The binder covers a surface of an autophagy-related protein from Virus NIOZ-UU159, where strands and loops lie between helices and charged side chains surround nonpolar ones.

Target: MTDFKIKVNYGDRIKESKKVLDKYPDRVPVIVSKANNCDLKVIDKSKFLVPKITKLAELICIIRKRIKLEPDRAIFIFINNVLPPNTSTIGELYEEHKDLDGFLYVTYNSESVFG

Starting binder, a 94-residue minibinder: GKKEKKENEKFVMEVFDDLLDVLSSKLSFEEKKKKVKEVFKKFLKKAKNALQRQMLFELMEAAVEIIEEDEEDEGWDFVVILAVVVRRLLQRLQ

The two are predicted to dock like this:
């Protein structure tokens, strides 16, 4: 269970996602977290409001910068334990994978295999 | 030509990197605004032509918007907008 789900109850998460989806119709709420048992740096801010047209590669670029990852180190993005294509838009991934609470949960890992 | 396109792309990416460092910092909103102005002054001096200055202005406008939205809606990170603007600028250089 992600830190966000621990700290914020389900009803409040739904209220929060609905509010920002109404206020920012071109954007979707995304939670970014580190995979367990991974030696990457924990991201300081996990709650992103991301334009629907964003390519996953662009979100990965932001994550790399935020955790100060060396250029020669790999990073892999999992959504619902699947490694999505870097060319997917966040809007497409949101519609396909959004949680019941209205957030898209994104996990970064140093390894390309989940678990 | 092709050399000019690569120089313009390099300019955009250098501005992007500096802005992203400021926006990703733990500085206060006021300190971030000050640092963004410093990035603007730095790259205004480096700009070789009107196109680079125009791209610089667009990136600066995006950075200011991100800071203002982050200030208005605390707890949210809007920084990914900057990457989308960069992609749009790079596409224009095609």
């Amino acid at each position: 269970m992600t830190d966000f789900k621990i700290k914020v109850n389900y009803g409040d998460r739904i209220k929060e996602s609905k509010k920002v989806l109404d206020k920012y119709p071109d954007r979707v709420p995304v939670i970014v977290s580190k995979a367990n048992n991974c030696d990457l740096k924990v991201i300081d801010k996990s709650k992103f409001l991301v334009p629907k047209i964003t390519k996953l590669a662009e979100l990965i670029c932001i994550i790399r910068k935020r955790i100060k990852l060396e250029p020669d180190r790999a990073i892999f993005i999992f959504i619902n334990n699947v490694l999505p294509p870097n060319t997917s838009t966040i809007g497409e991934l949101y519609e396909e994978h959004k949680d019941l609470d209205g957030f898209l949960y994104v996990t970064y890992n140093s390894e390309s295999v989940f678990g | 030509g092709k050399k000019e396109k690569k120089e313009n792309e390099k300019f955009v990416m250098e501005v992007f990197d500096d802005l992203l460092d400021v926006l990703s910092s733990k500085l206060s909103f006021e300190e971030k605004k000050k640092k963004v102005k410093e990035v603007f002054k730095k790259f205004l001096k480096k700009a070789k032509n009107a196109l680079q200055r125009q791209m610089l202005f667009e990136l600066m406008e995006a950075a200011v918007e991100i800071i203002e939205e982050d200030e208005e809606d605390e707890g949210w990170d809007f920084v990914v907008i900057l990457a989308v603007v960069v992609r749009r600028l790079l596409q224009r250089l095609q």

All structures and binding effects here are computed, not measured in a laboratory. Each step mutates the parent, the best binder so far, and is compared with it.

## Step 1: R87P

Problem. Binder R87, in helix 4, hydrogen-bonds to the backbone of target I53 and pairs with target E58, near the like-charged K55. Explain whether R87P is predicted to gain or lose affinity.

Solution. Neither; predicted affinity is conserved, and the parent stays. Proline only grazes E58, but binder R88 takes over both bonds, which probably compensates.

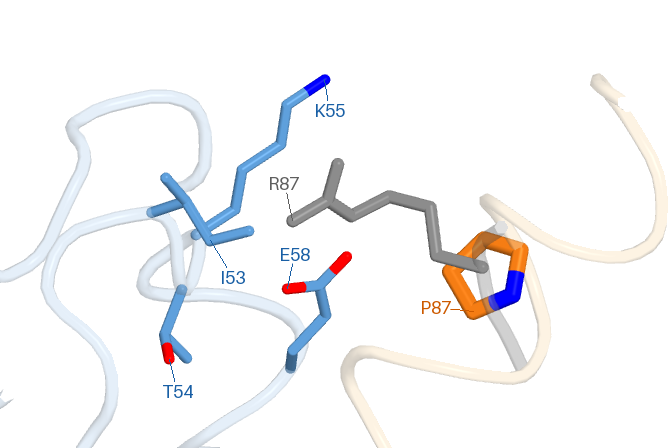
R87P beside target I53, K55 and E58, with the old side chain gray, the new one orange and target residues blue. Only one of the repeated predictions is pictured each time, with dashes for its possible hydrogen bonds; only those that persist from model to model count as bonds in the text.

## Step 2: D17E

Problem. Binder D17, in helix 1, forms a salt bridge with target K65. What is the expected affinity change for D17E?

Solution. None to speak of, so the parent stays. The longer glutamate keeps both the charge and the bridge.

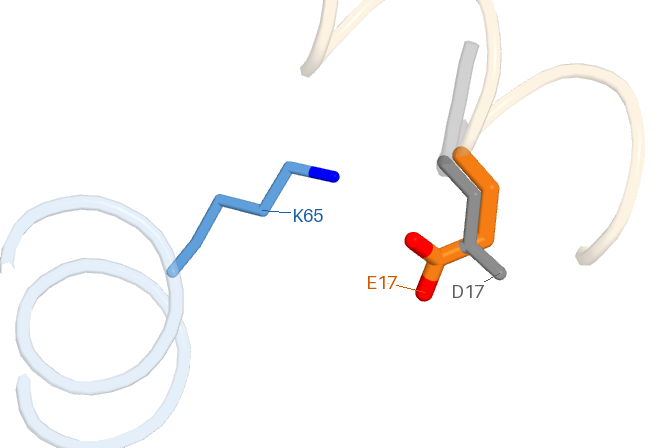
D17E beside target K65.

## Step 3: D17E/E65D/G75D/W76E

Problem. Binder D17 and E65 pair with target K65 and R27, respectively. In the binder's loop, G75 skims target K45 and K47, while W76 nestles among target E16, V20, P29, K47, F48, L49 and F103. Does D17E/E65D/G75D/W76E strengthen or weaken the modelled complex?

Solution. It weakens it greatly, leaving no reliable predicted pose, and is discarded. Putting a charge in tryptophan's largely nonpolar pocket is a plausible cause, though not isolated here.

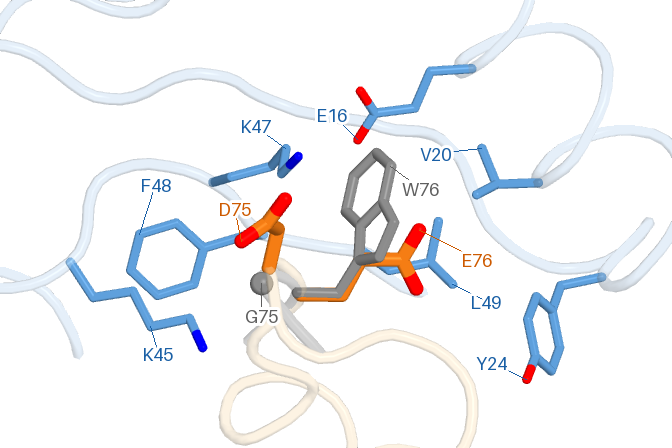
W76E and G75D near target E16, V20, K47, F48 and L49.

## Step 4: V84M

Problem. Binder V84, in helix 4, rests on target P51, I53 and T54. Consider V84M. Does it raise, lower or preserve predicted binding?

Solution. It lowers it sharply, and valine stays. Methionine misses T54, and binder V80 leaves target P51. A long, flexible chain may fit this patch less well than a compact, branched one.

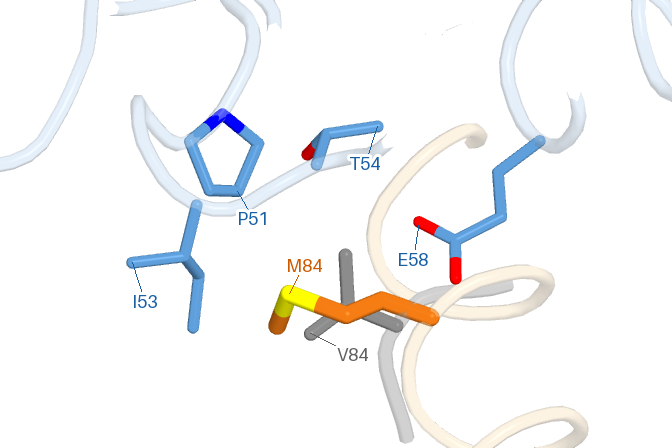
V84M beside target P51, I53 and T54.

## Step 5: S24L

Problem. Binder S24, in helix 1, touches and hydrogen-bonds to target R66. Say whether S24L raises predicted binding.

Solution. It does, and the variant becomes the parent. Leucine lies against target K65 and R66, whose long stems offer nonpolar surface. That packing apparently outweighs losing the hydrogen bond and some contacts of binder V80 and A83.

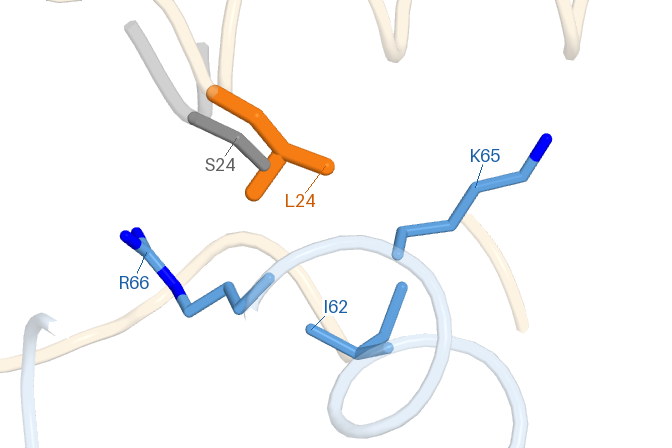
S24L beside target I62, K65 and R66.

## Step 6: E14S/L20V/I81D/V84I

Problem. Binder E14 has no steady partner, and binder L20 touches target K65. In helix 4, I81 touches target P51, and V84 touches target I53 and T54. Explain whether E14S/L20V/I81D/V84I is predicted to gain or lose affinity.

Solution. It gains predicted affinity, and all four mutations carry forward. Binder S14 remains free, and binder V20 keeps K65. D81 retains P51 and pairs with target R27 as binder E65 lets go, while I84 adds P51. Binder F78 and V79 also gain packing, on target R27 and I62 respectively. The new charge pair and fuller packing may both help, but no single mutation can be credited.

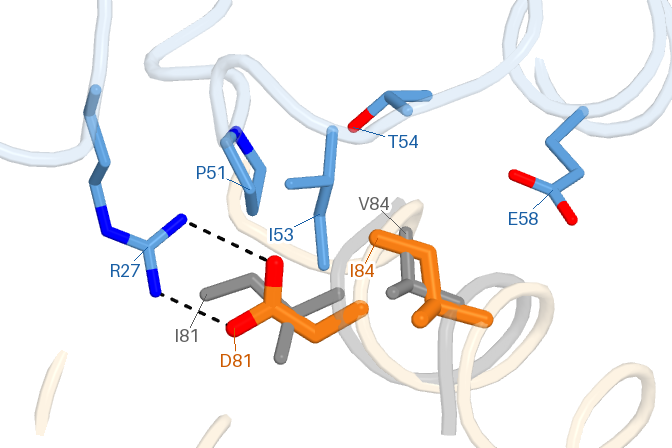
V84I and I81D near target R27, P51, I53 and T54.

## Step 7: D77S

Problem. Binder loop residue D77 makes backbone hydrogen bonds with target K47 and L49, touches target F48 and pairs with target R66. What is the expected affinity change for D77S?

Solution. A large decrease, so aspartate stays. The backbone bonds survive, but the R66 bridge goes, as does that between binder D70 and target K45. The negative charge probably matters among these basic residues.

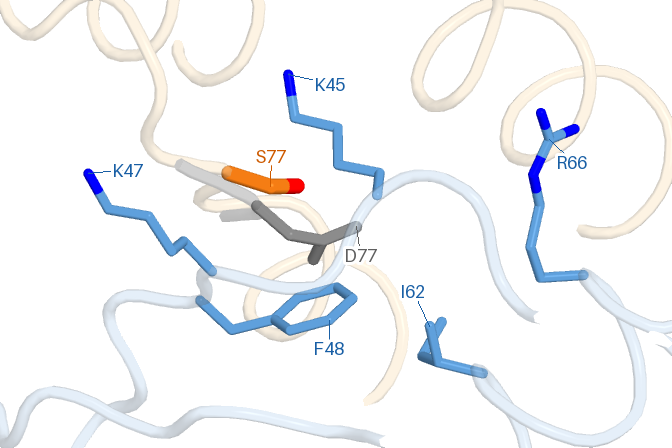
D77S near target K45, K47, F48 and R66.

## Step 8: L24S

Problem. Binder L24 lies against target K65 and R66. Does L24S strengthen or weaken the modelled complex?

Solution. It weakens it, and leucine stays. Serine recovers the hydrogen bond to R66 but loses K65, again suggesting that nonpolar coverage is worth more here.

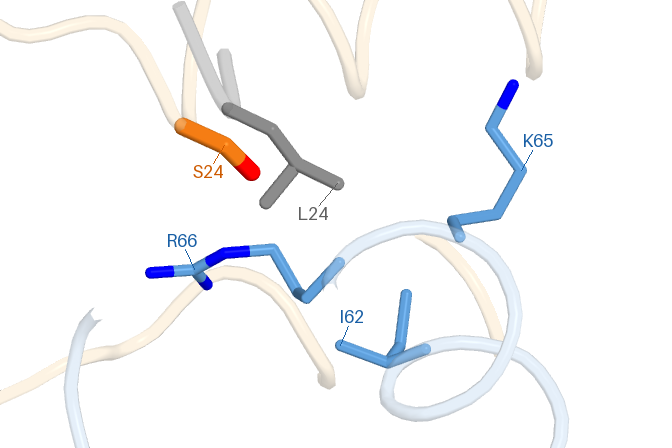
L24S beside target I62, K65 and R66.

## Step 9: W76Y/V80I/D81E/A83R

Problem. Binder W76 fills its pocket, and V80 touches target V50, E58 and I62. Binder D81 meets target R27 and P51, and A83 touches target E58. Consider W76Y/V80I/D81E/A83R. Does it raise, lower or preserve predicted binding?

Solution. It lowers it, and the parent stays. Tyrosine hydrogen-bonds to target E16 but misses target P29 and F103. The other new side chains keep the old partners, with I80 adding target T54. A less filled pocket is a likely, though unisolated, cause.

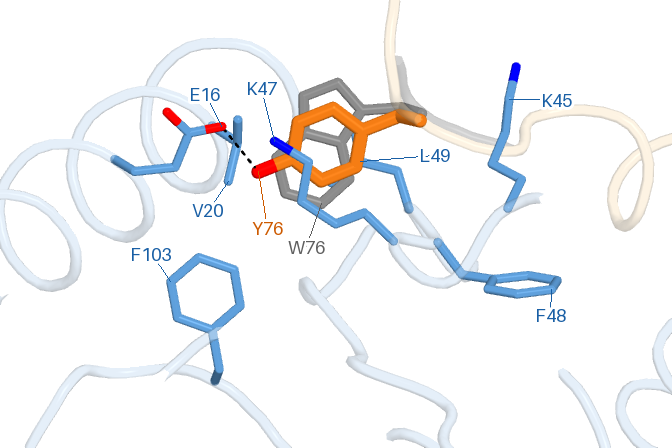
W76Y among target E16, V20, F48, L49 and F103.

## Step 10: D70Q/V80Y/D81Q/A83H

Problem. Binder D70 and D81 pair with target K45 and R27, respectively. Binder V80 and A83 both touch target E58, and V80 also meets target V50 and I62. Say whether D70Q/V80Y/D81Q/A83H raises predicted binding.

Solution. It doesn't; predicted binding falls steeply, and the parent stays. Both glutamines lose their salt bridges. Y80 reaches target F48 and L59, and H83 reaches target C61 and I62, while binder F16 loses C61. Lost charges or crowding could be responsible, and the extra contacts do not compensate.

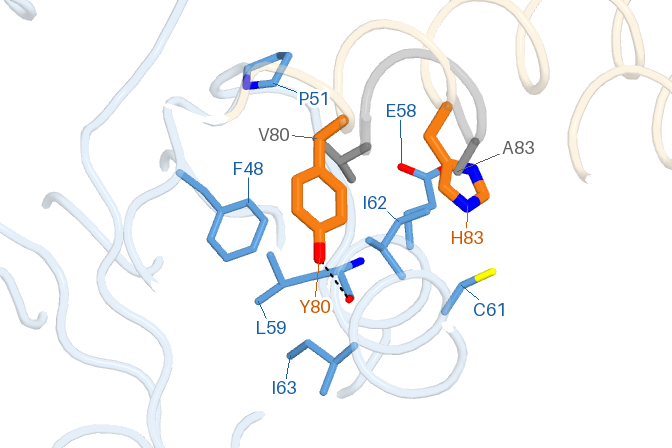
V80Y and A83H near target F48, E58, L59, C61 and I62.

## Step 11: F16V/V20D/W76E/A83R

Problem. Binder F16, V20 and A83 touch target C61, K65 and E58, respectively, and binder W76 occupies its pocket. Explain whether F16V/V20D/W76E/A83R is predicted to gain or lose affinity.

Solution. It loses much predicted affinity, with no dependable pose, and is dropped. Sharing W76E with step 3 casts suspicion on that mutation, though the others may contribute.

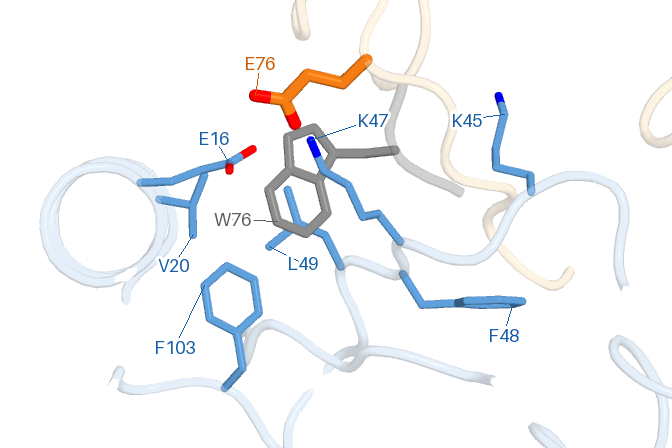
W76E, laid onto the parent's pose, among target E16, V20, F48, L49 and F103.

## Step 12: R88N

Problem. Binder R88, in helix 4, only brushes target I53. What is the expected affinity change for R88N?

Solution. None to speak of, and the parent stays. Asparagine finds no lasting partner, but with binder R87 present there is probably little to lose.

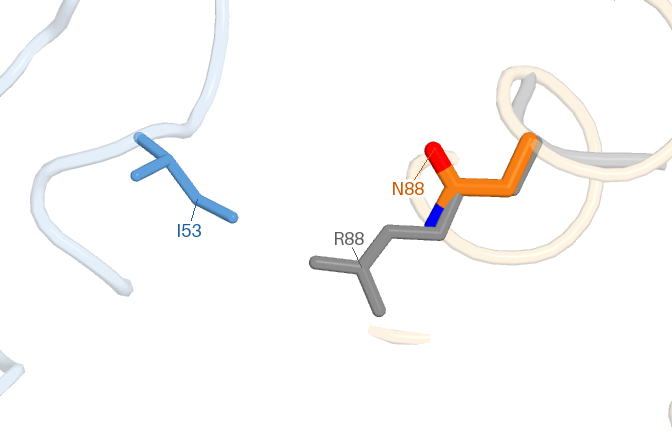
R88N beside target I53.

## Step 13: A83D

Problem. Binder A83 sits against target E58. Does A83D strengthen or weaken the modelled complex?

Solution. It weakens it severely, so alanine stays. Aspartate touches target I62 and pairs with target R66, but binder F16, L24 and V79 lose their packing on target C61, K65 and I62, respectively. A larger, charged group may unsettle the fit against this helix.

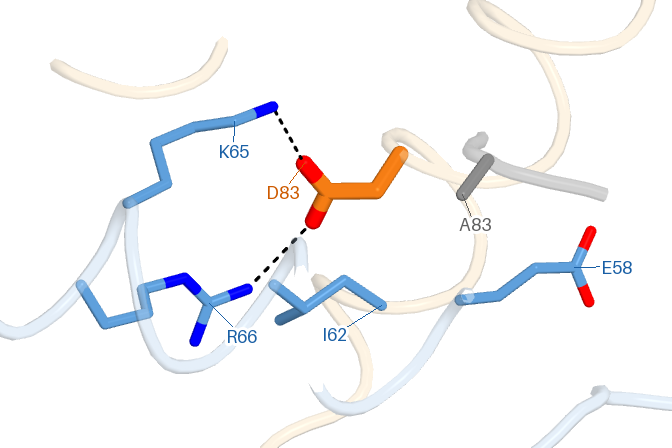
A83D near target E58, I62, K65 and R66.

## Step 14: N8L

Problem. Binder N8, in helix 1, makes no steady target contact. Consider N8L. Does it raise, lower or preserve predicted binding?

Solution. It preserves it, and the parent stays. Leucine is also out of reach, which likely explains the indifference.

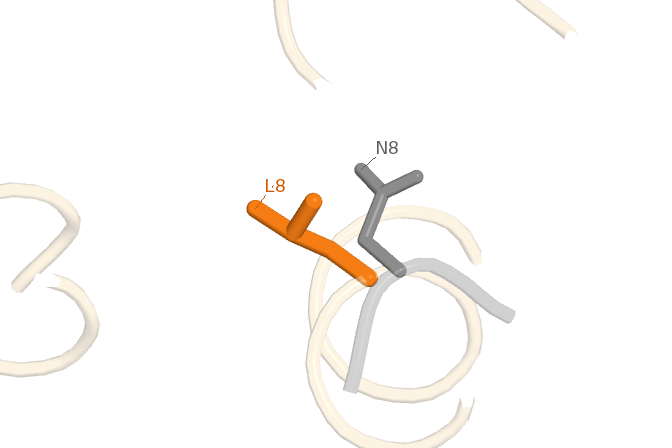
N8L, with no target residue close enough to draw.

## Step 15: F16L/L24V/E72V/D81N

Problem. Binder F16 touches target C61, and L24 covers target K65 and R66. Binder E72 and D81 pair with target K23 and R27, respectively. Say whether F16L/L24V/E72V/D81N raises predicted binding.

Solution. It doesn't; predicted binding drops heavily, and the parent stays. Binder L16 loses C61, V24 keeps only R66, and both salt bridges vanish. These losses may add up, but their shares are unknown.

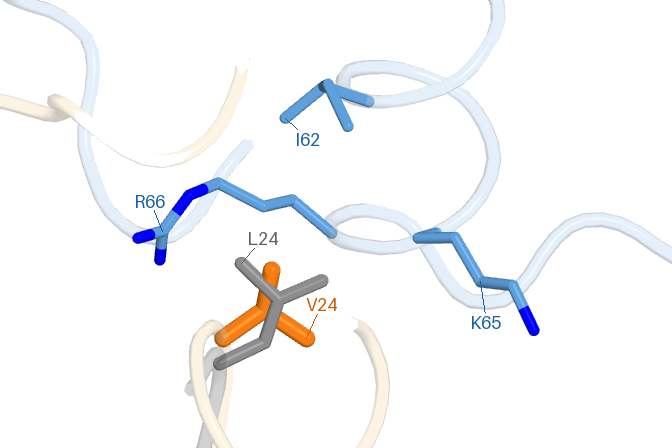
L24V beside target I62, K65 and R66.

## Step 16: D17S

Problem. Binder D17 pairs with target K65. Explain whether D17S is predicted to gain or lose affinity.

Solution. Neither; predicted affinity holds, and the parent stays. Serine hardly reaches K65, so this bridge seems dispensable, perhaps because water competes for it.

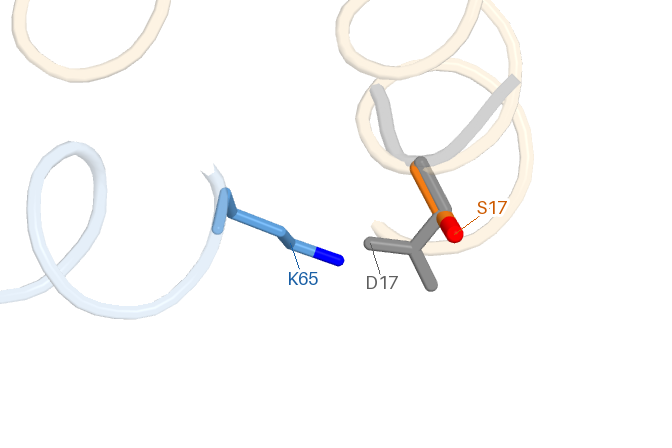
D17S beside target K65.

## Step 17: E72K

Problem. Binder E72, in helix 3, pairs with target K23. What is the expected affinity change for E72K?

Solution. None to speak of, and the parent stays. Lysine has no steady partner, and binder E69 trades target R27 for a hydrogen bond to target Y24. Binder D73 still pairs with K23, which may cushion the charge reversal.

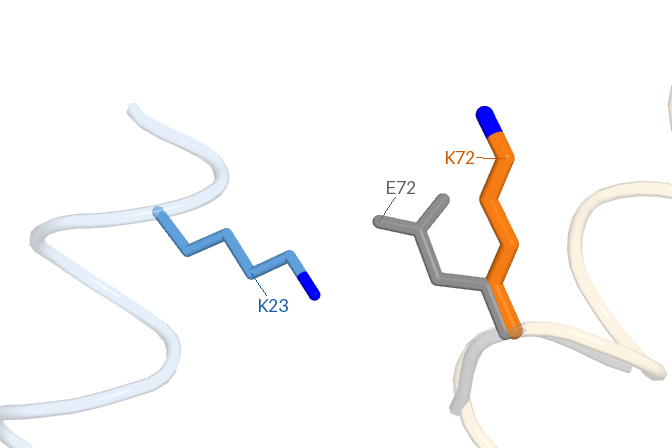
E72K beside target K23.

## Step 18: W76H

Problem. Binder W76 spans its pocket, from target E16 and V20 to P29 and F103. Does W76H strengthen or weaken the modelled complex?

Solution. It weakens it greatly, and tryptophan stays. Histidine hydrogen-bonds to E16 but loses target V20, P29 and F103, and the salt bridges of binder D70 and D73 break. This single mutation suggests that the pocket needs a large, mostly nonpolar ring.

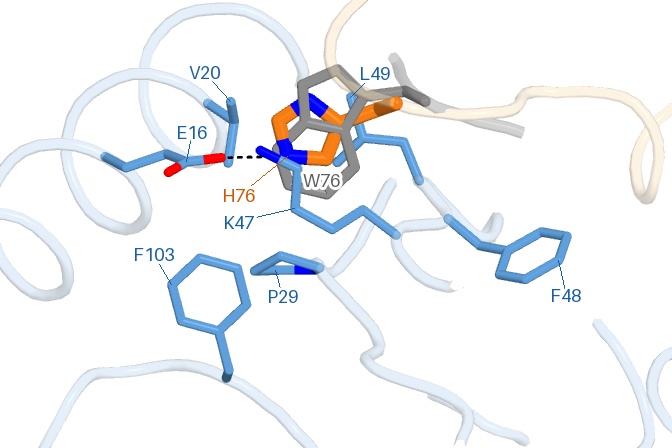
W76H among target E16, V20, P29, L49 and F103.

## Step 19: V20Q/E69Q/G75T/I84H

Problem. Binder V20 touches target K65, E69 pairs with target R27, and G75 skims target K45 and K47. Binder I84 covers target P51, I53 and T54. Consider V20Q/E69Q/G75T/I84H. Does it raise, lower or preserve predicted binding?

Solution. It lowers it drastically, and the parent stays. No trustworthy pose emerges, so contacts cannot explain the result. Histidine may suit position 84 poorly, but any of the mutations could contribute.

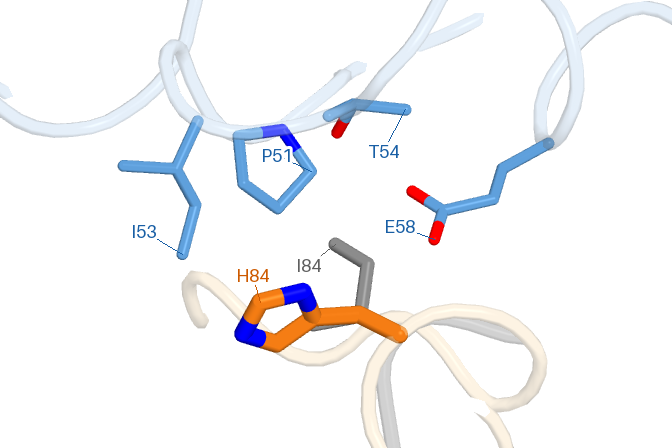
I84H, laid onto the parent's pose, near target P51, I53 and T54.

## What the predictions favor

The best design comes from step 6 and carries E14S/L20V/S24L/I81D/V84I. It has a confidently modelled interface and is predicted to bind better than the start.

Final binder: GKKEKKENEKFVMSVFDDLVDVLLSKLSFEEKKKKVKEVFKKFLKKAKNALQRQMLFELMEAAVEIIEEDEEDEGWDFVVDLAIVVRRLLQRLQ

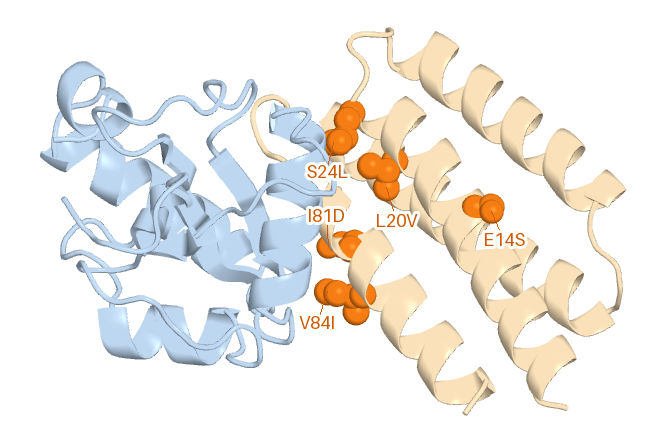
The final complex, with the target pale blue, the binder pale orange and side chains that differ from the start as orange spheres.

The predictions favor an interface anchored by the binder's loop: tryptophan at 76, filling the pocket lined by target V20, P29, L49 and F103, and aspartate at 77, facing target R66. Around it, they favor leucine at binder position 24 across target K65 and R66, alanine at 83, and a compact, branched side chain, valine or isoleucine, at 84. An acid at binder position 81 facing target R27 and valine at 80 also belong to the best design, though neither is tested alone.

Binder positions 8, 17, 72, 87 and 88 tolerate the single changes tried, with R88 apparently covering for R87. The changes to avoid are smaller or charged residues at 76, loss of the acid at 77, serine at 24, aspartate and perhaps anything bulky at 83, and methionine at 84. In these models, a new hydrogen bond or salt bridge does not make up for lost nonpolar packing.